Nanobody design against a bacterial Dam-replacing domain protein

Target, the Dam-replacing domain protein: MDCGWILDIMNCVEKLENKEFSLEEIYTFENFLSKKHPENKHIKDKIRQQLQILRDKGYLEFINRGFYKIK

Starting nanobody, numbered sequentially along the chain: QVQLVESGGGLVQAGGSLRLSCAASGSTFGIARMGWYRQAPGKQRELVAVITKAGRANYADSVEGRSTISSDNAKNTVYLQLSSLKPEDTAVYYCNAKVIIAGADPEVYRYWGQGTQVTVSS

Folding the sequences together gives this model.
Amino acid sequence: MDCGWILDIMNCVEKLENKEFSLEEIYTFENFLSKKHPENKHIKDKIRQQLQILRDKGYLEFINRGFYKIK
Amino acid sequence: QVQLVESGGGLVQAGGSLRLSCAASGSTFGIARMGWYRQAPGKQRELVAVITKAGRANYADSVEGRSTISSDNAKNTVYLQLSSLKPEDTAVYYCNAKVIIAGADPEVYRYWGQGTQVTVSS
Repeated sequence: MDCGWILDIMNCVEKLENKEFSLEEIYTFENFLSKKHPENKHIKDKIRQQLQILRDKGYLEFINRGFYKIK
Repeated sequence: QVQLVESGGGLVQAGGSLRLSCAASGSTFGIARMGWYRQAPGKQRELVAVITKAGRANYADSVEGRSTISSDNAKNTVYLQLSSLKPEDTAVYYCNAKVIIAGADPEVYRYWGQGTQVTVSS
């Protein structure tokens, strides 16, 4: 788990401002995240991994396919 | 930069149905999702349903199974079909659009319609 990735994903989620968001919405930050993490060539995969970590830590929950809710 | 116009509200008997429409105009290219919220007197505004540009929908528990959100992306219009209406569904229903301007420094904007009254009588 990269230190800067989880914080960057949390900041992106907070920028969406809704208690719930879709995977498509968070994917719109792909170019932003690519600039902050230029060594990573698989940004969407990394986003999904970080969302799973946030779910496992209790920060968010999966409410249906491709939708997440902040706890 | 985005204007939202709701229609289809009104008075309906309990057990009845309504179809709400929301048309978006203006700078609509970046609309990432559209949806419906509602606010009853004395209550906070709450999510009813949302649909993404890809057609993925999410519903509040209170309307799950009694509502269907759909979109006509060519017209930038979303529809909310409500059925089995109950007096507790009485509220002003607001259309909402979230616009995301993608890029190295993304911008997120939200727009609201003026609202349409739905009144369900017993």

All structures and binding effects described here are computed predictions, and none was measured.

Round 1. Q: In the starting design, our first reference, the binder's P106 in CDR3 packs against target F29 and F32 and hydrogen-bonds through its backbone to target K15. What does P106A do? A: Predicted affinity is about the same, so the reference stays. Alanine keeps these contacts and adds packing with K15. Binder I100 and A102 gain packing, while binder R33 loses a hydrogen bond and A104 loses its contact with K35. The gains and losses may cancel.

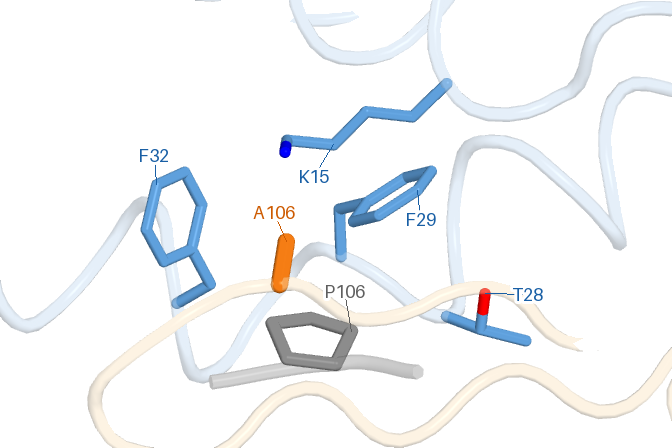
P106A beside target K15, T28, F29 and F32, with the old side chain gray, the new one orange and target residues blue. Only one of the repeated predictions is pictured each time, with dashes for its possible hydrogen bonds; a bond that most other predictions lack is treated as absent in the text.

Round 2. Q: The binder's A104, also in CDR3, rests against target K35. How does A104R fare? A: It scores level with the reference and is not kept. Arginine only grazes target F32, which suggests that this position lies at the edge of the interface, where a long, charged side chain can stay in solvent.

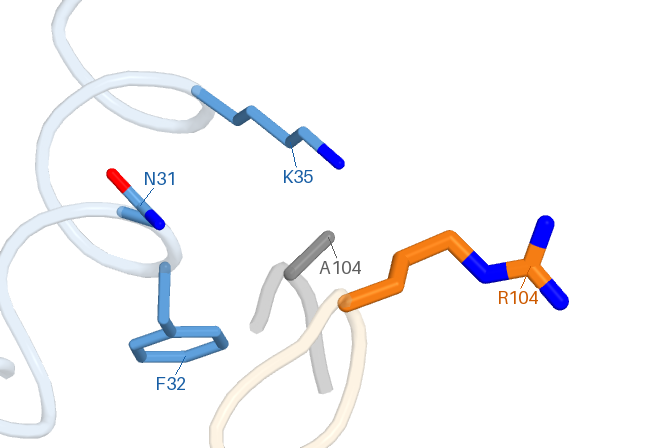
A104R with target N31, F32 and K35.

Round 3. Q: Further along CDR3, the binder's R110 forms a salt bridge with target E17. What follows from R110Y? A: Predicted affinity falls, and the mutation is dropped. The variant cannot be placed reliably on the target, so its contacts are unknown. A stiff aromatic ring may be a poor partner for this polar target loop.

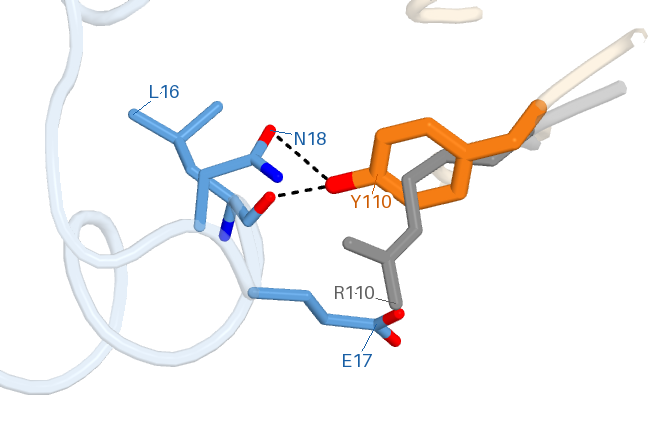
R110Y near target L16, E17 and N18.

Round 4. Q: The binder's A32 in CDR1 has no consistent contact with the target. What is the effect of A32I? A: The variant is expected to be a stronger binder and becomes the reference. Isoleucine lies against target E24, E25 and T28. Even glutamates have nonpolar carbons to pack against, and the larger side chain probably covers helix surface that alanine could not reach.

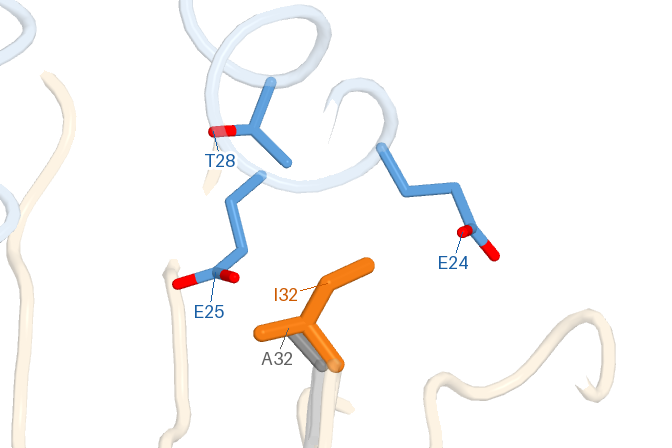
A32I with target E24, E25 and T28.

Round 5. Q: In CDR3, the binder's I100 packs against target E25 and T28. How does I100N compare with the reference? A: It scores far below it and is discarded. No dependable pose emerges. Asparagine is not much smaller than isoleucine but is polar, so the likely cost is the loss of hydrophobic packing against the helix.

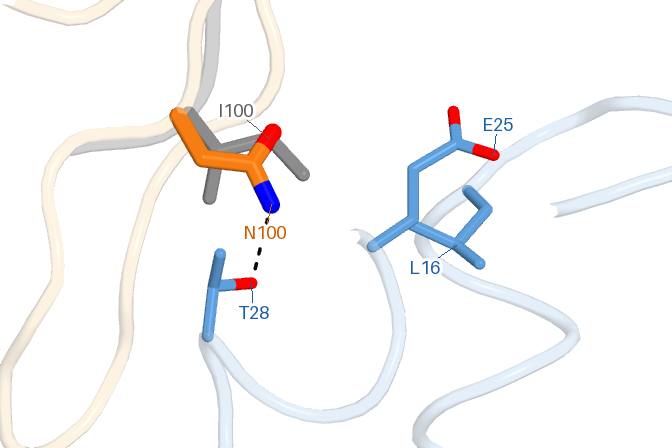
I100N near target L16, E25 and T28.

Round 6. Q: In the current reference, the binder's P106 sits against target F29 and F32. What happens with P106Y? A: The predicted effect is neutral, and proline stays. Tyrosine packs with target K15 and F29 and hydrogen-bonds to T28, but the F32 contact goes, as does a salt bridge from binder D105 to K15. The large ring seems to exchange one set of contacts for another of similar value.

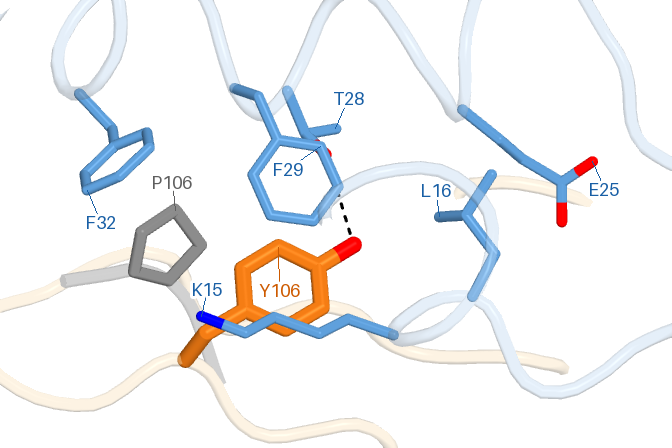
P106Y with target K15, L16, E25, T28, F29 and F32.

Round 7. Q: Starting from the same binder proline, against target F29 and F32, what does P106V do? A: Predicted affinity rises, and the reference now carries A32I+P106V. Valine packs against F29 and its backbone hydrogen-bonds to target K15, although the F32 contact and binder D105's salt bridge are lost. The contacts alone do not explain the gain, since alanine made that hydrogen bond too. A compact, branched side chain may simply suit the loop here.

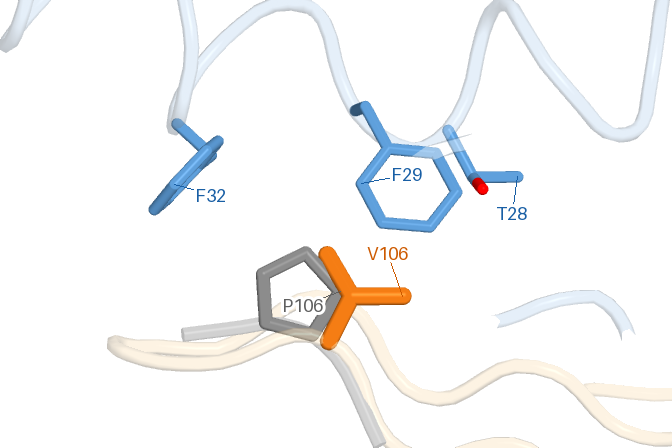
P106V with target T28, F29 and F32.

Round 8. Q: The binder's A57 in CDR2 only brushes target N64 and F67. What comes of A57G? A: Predicted affinity is much lower, so alanine is retained. Glycine makes no lasting target contact, and the neighboring binder residues A54 and R56 both lose their packing against target E24. Glycine allows more backbone motion, so it may loosen the part of CDR2 that positions them.

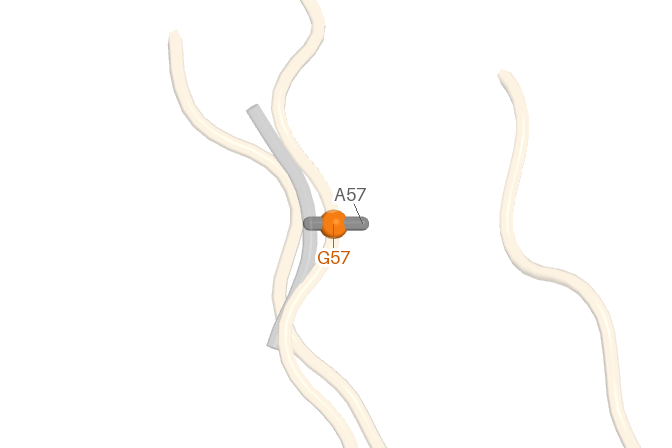
A57G, with the old binder laid onto the new pose and no target residue near enough to draw.

Round 9. Q: In CDR1, the binder's R33 forms salt bridges with target E20 and E25. How does R33F fare? A: The predicted effect is strongly negative, and the reference stands. The modelled complex is too uncertain to show new contacts. Phenylalanine can supply neither charge nor ordinary hydrogen bonds, so it would probably leave the two carboxylates poorly compensated within the interface.

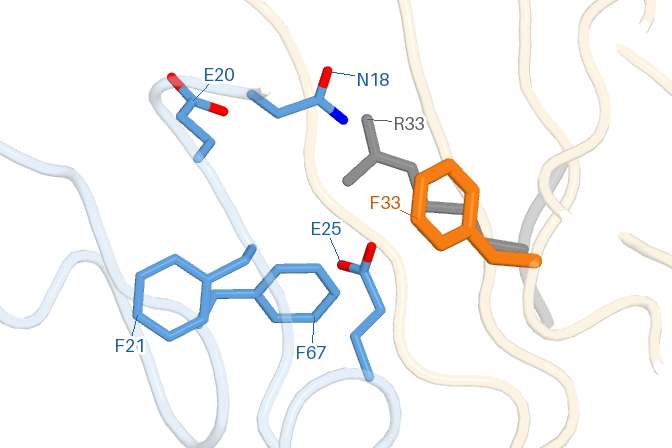
R33F near target N18, E20, F21, E25 and F67.

Round 10. Q: The binder's T52 in CDR2 hydrogen-bonds to target E24 and packs against both E24 and F67. What is the result of T52A? A: The variant is expected to be a much weaker binder and is set aside. Its position on the target is uncertain. Threonine offers a hydroxyl for the carboxylate and a small branched surface for packing. Alanine removes both features, so either or both could account for the loss.

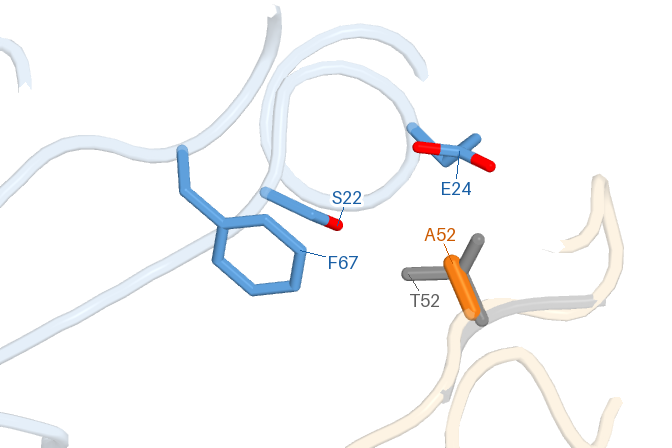
T52A near target S22, E24 and F67, with the variant laid onto the earlier design's pose.

Round 11. Q: In the current reference, the binder's R110 makes only glancing contact with target E17 and N18. What does R110Q do? A: Predicted affinity rises sharply, and A32I+P106V+R110Q becomes the reference. Glutamine hydrogen-bonds to both E17 and N18, and binder R33 gains packing against target E25. The shorter side chain, whose amide can both donate and accept hydrogen bonds, appears to fit this loop better than arginine does, despite having no charge to pair with E17.

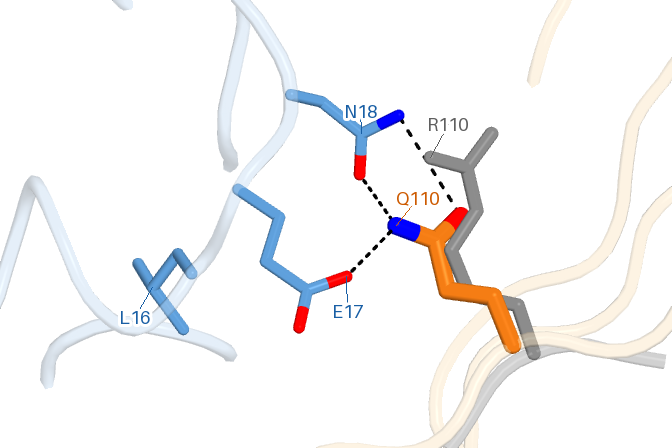
R110Q with target L16, E17 and N18.

Round 12. Q: With the binder's Q110 hydrogen-bonded to target E17 and N18, what is the effect of Q110G? A: The variant scores far below the reference, so glutamine stays. Glycine loses both bonds and holds no regular contact with the target. This suggests that glutamine contributes through its own interactions, beyond simply removing arginine's bulk, though added backbone flexibility could also count against glycine.

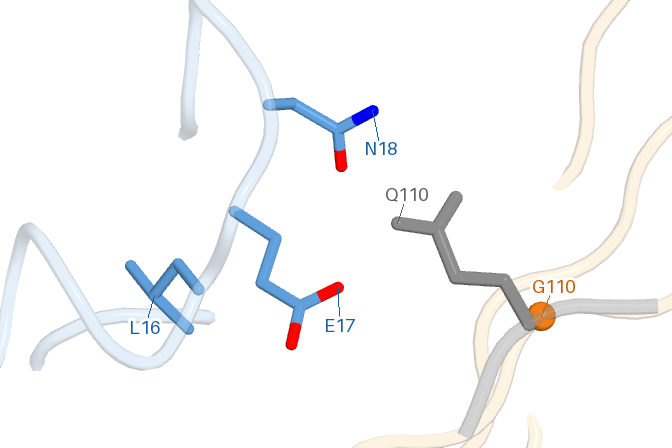
Q110G near target L16, E17 and N18.

Round 13. Q: The binder's A54 in CDR2 packs against target E24. What happens with A54G? A: Predicted affinity hardly moves, and the mutation is not adopted. Glycine just skims E24, and binder R56 also stops packing against it. These contacts therefore seem dispensable, and losing the same ones is unlikely to be the whole explanation for round 8.

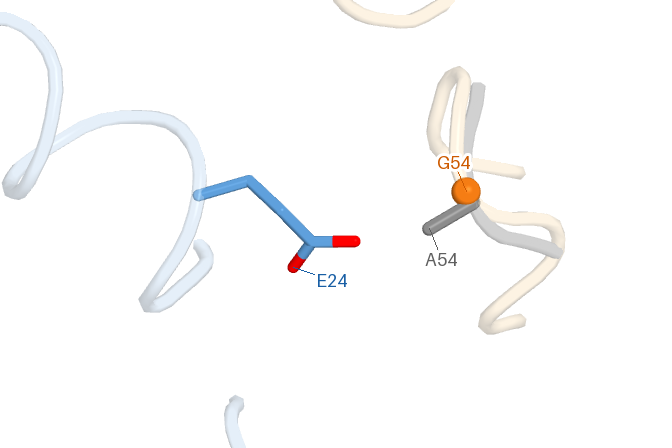
A54G with target E24.

Round 14. Q: The binder's V106 now lies against target F29. What does V106P, a return to the starting residue, do? A: Predicted affinity is lower, and valine remains. Proline also packs against F29, so the contacts do not account for the difference. The result agrees with round 7, now with Q110 present, and could reflect how the two residues shape CDR3.

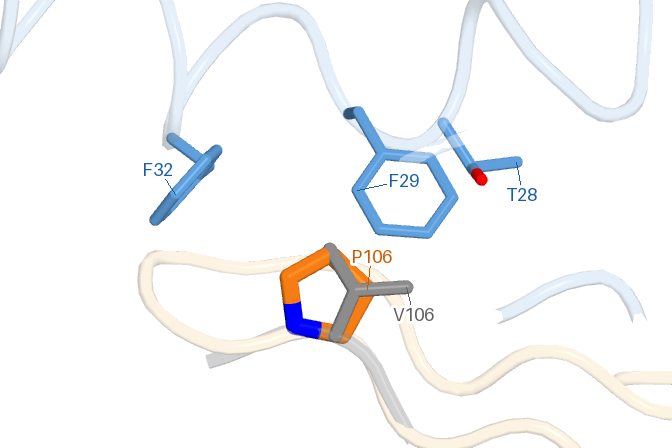
V106P with target T28, F29 and F32.

Round 15. Q: The binder's V108 in CDR3 packs against target L16. How does V108H compare? A: It is expected to be a far weaker binder and is not carried forward. Histidine keeps the L16 contact, reaches target F29 and hydrogen-bonds to T28, but binder Q110 loses its hydrogen bond to target E17. The larger, more polar ring may fit this hydrophobic spot poorly and disturb its neighbor, outweighing the added contacts.

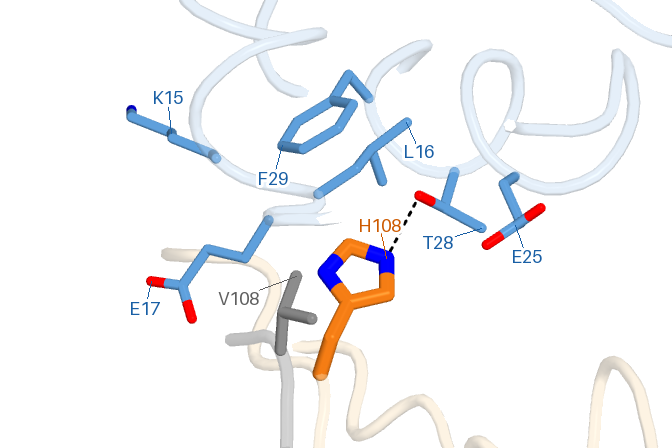
V108H with target K15, L16, E17, E25, T28 and F29.

Round 16. Q: In the current reference, the binder's A104 lies at the fringe of target F32 and K35. What comes of A104F? A: The predicted effect is negligible, and the reference is unchanged. Phenylalanine makes only slight contact with K35 and does not pack against F32. As with arginine in round 2, the extra bulk seems to find little to hold on to.

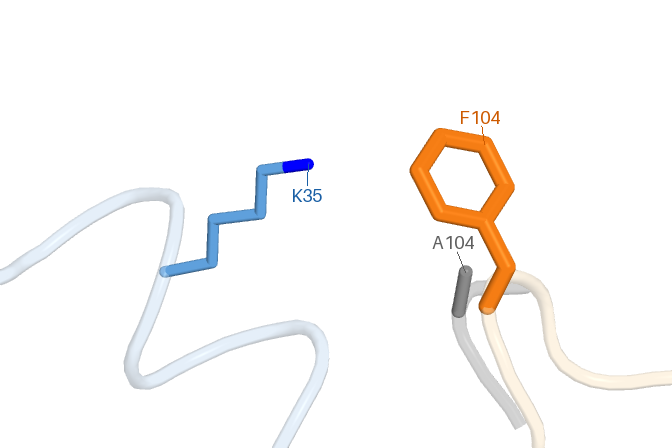
A104F with target K35.

The best design overall carries A32I+P106V+R110Q. It has a confidently modelled interface and is expected to be a much stronger binder than the starting nanobody.

Its sequence is: QVQLVESGGGLVQAGGSLRLSCAASGSTFGIIRMGWYRQAPGKQRELVAVITKAGRANYADSVEGRSTISSDNAKNTVYLQLSSLKPEDTAVYYCNAKVIIAGADVEVYQYWGQGTQVTVSS

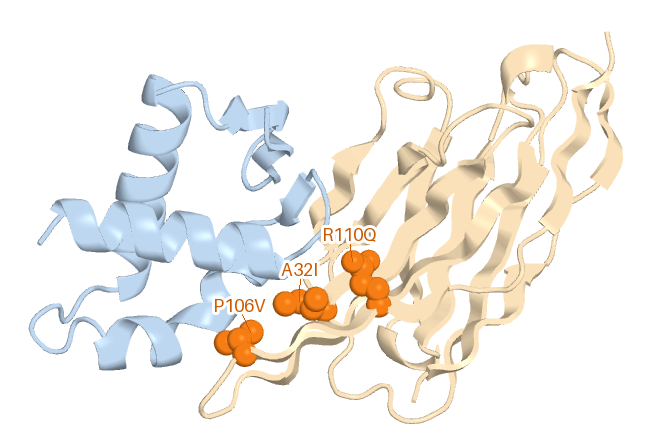
The whole final complex, with the target pale blue, the binder pale orange and the side chains that differ from the start as orange spheres.

What does this target want from a binder? The predictions favor polar partners for its acidic and loop residues: arginine at binder position 33 for target E20 and E25, threonine at 52 for target E24, and glutamine at 110 for target E17 and N18. Beside these they favor branched hydrophobic side chains: isoleucine at 32 and 100 against the helix surface around target E25 and T28, valine at 106 against target F29, and valine at 108 against target L16.

Other binder residues contribute in the model but were never mutated. K98 and R56 form salt bridges with target E25 and E24, respectively, Y37 hydrogen-bonds to target N18 and E20, and V50, R56 and N58 pack against target F67.

The predictions argue against aromatic rings at binder positions 33 and 110, asparagine at 100, histidine at 108, alanine at 52, and glycine at 57 or 110. Positions 54 and 104 tolerate the substitutions tried, with no predicted gain. Across the interface, the fit and chemistry of a side chain appear to matter more than how many target residues it touches.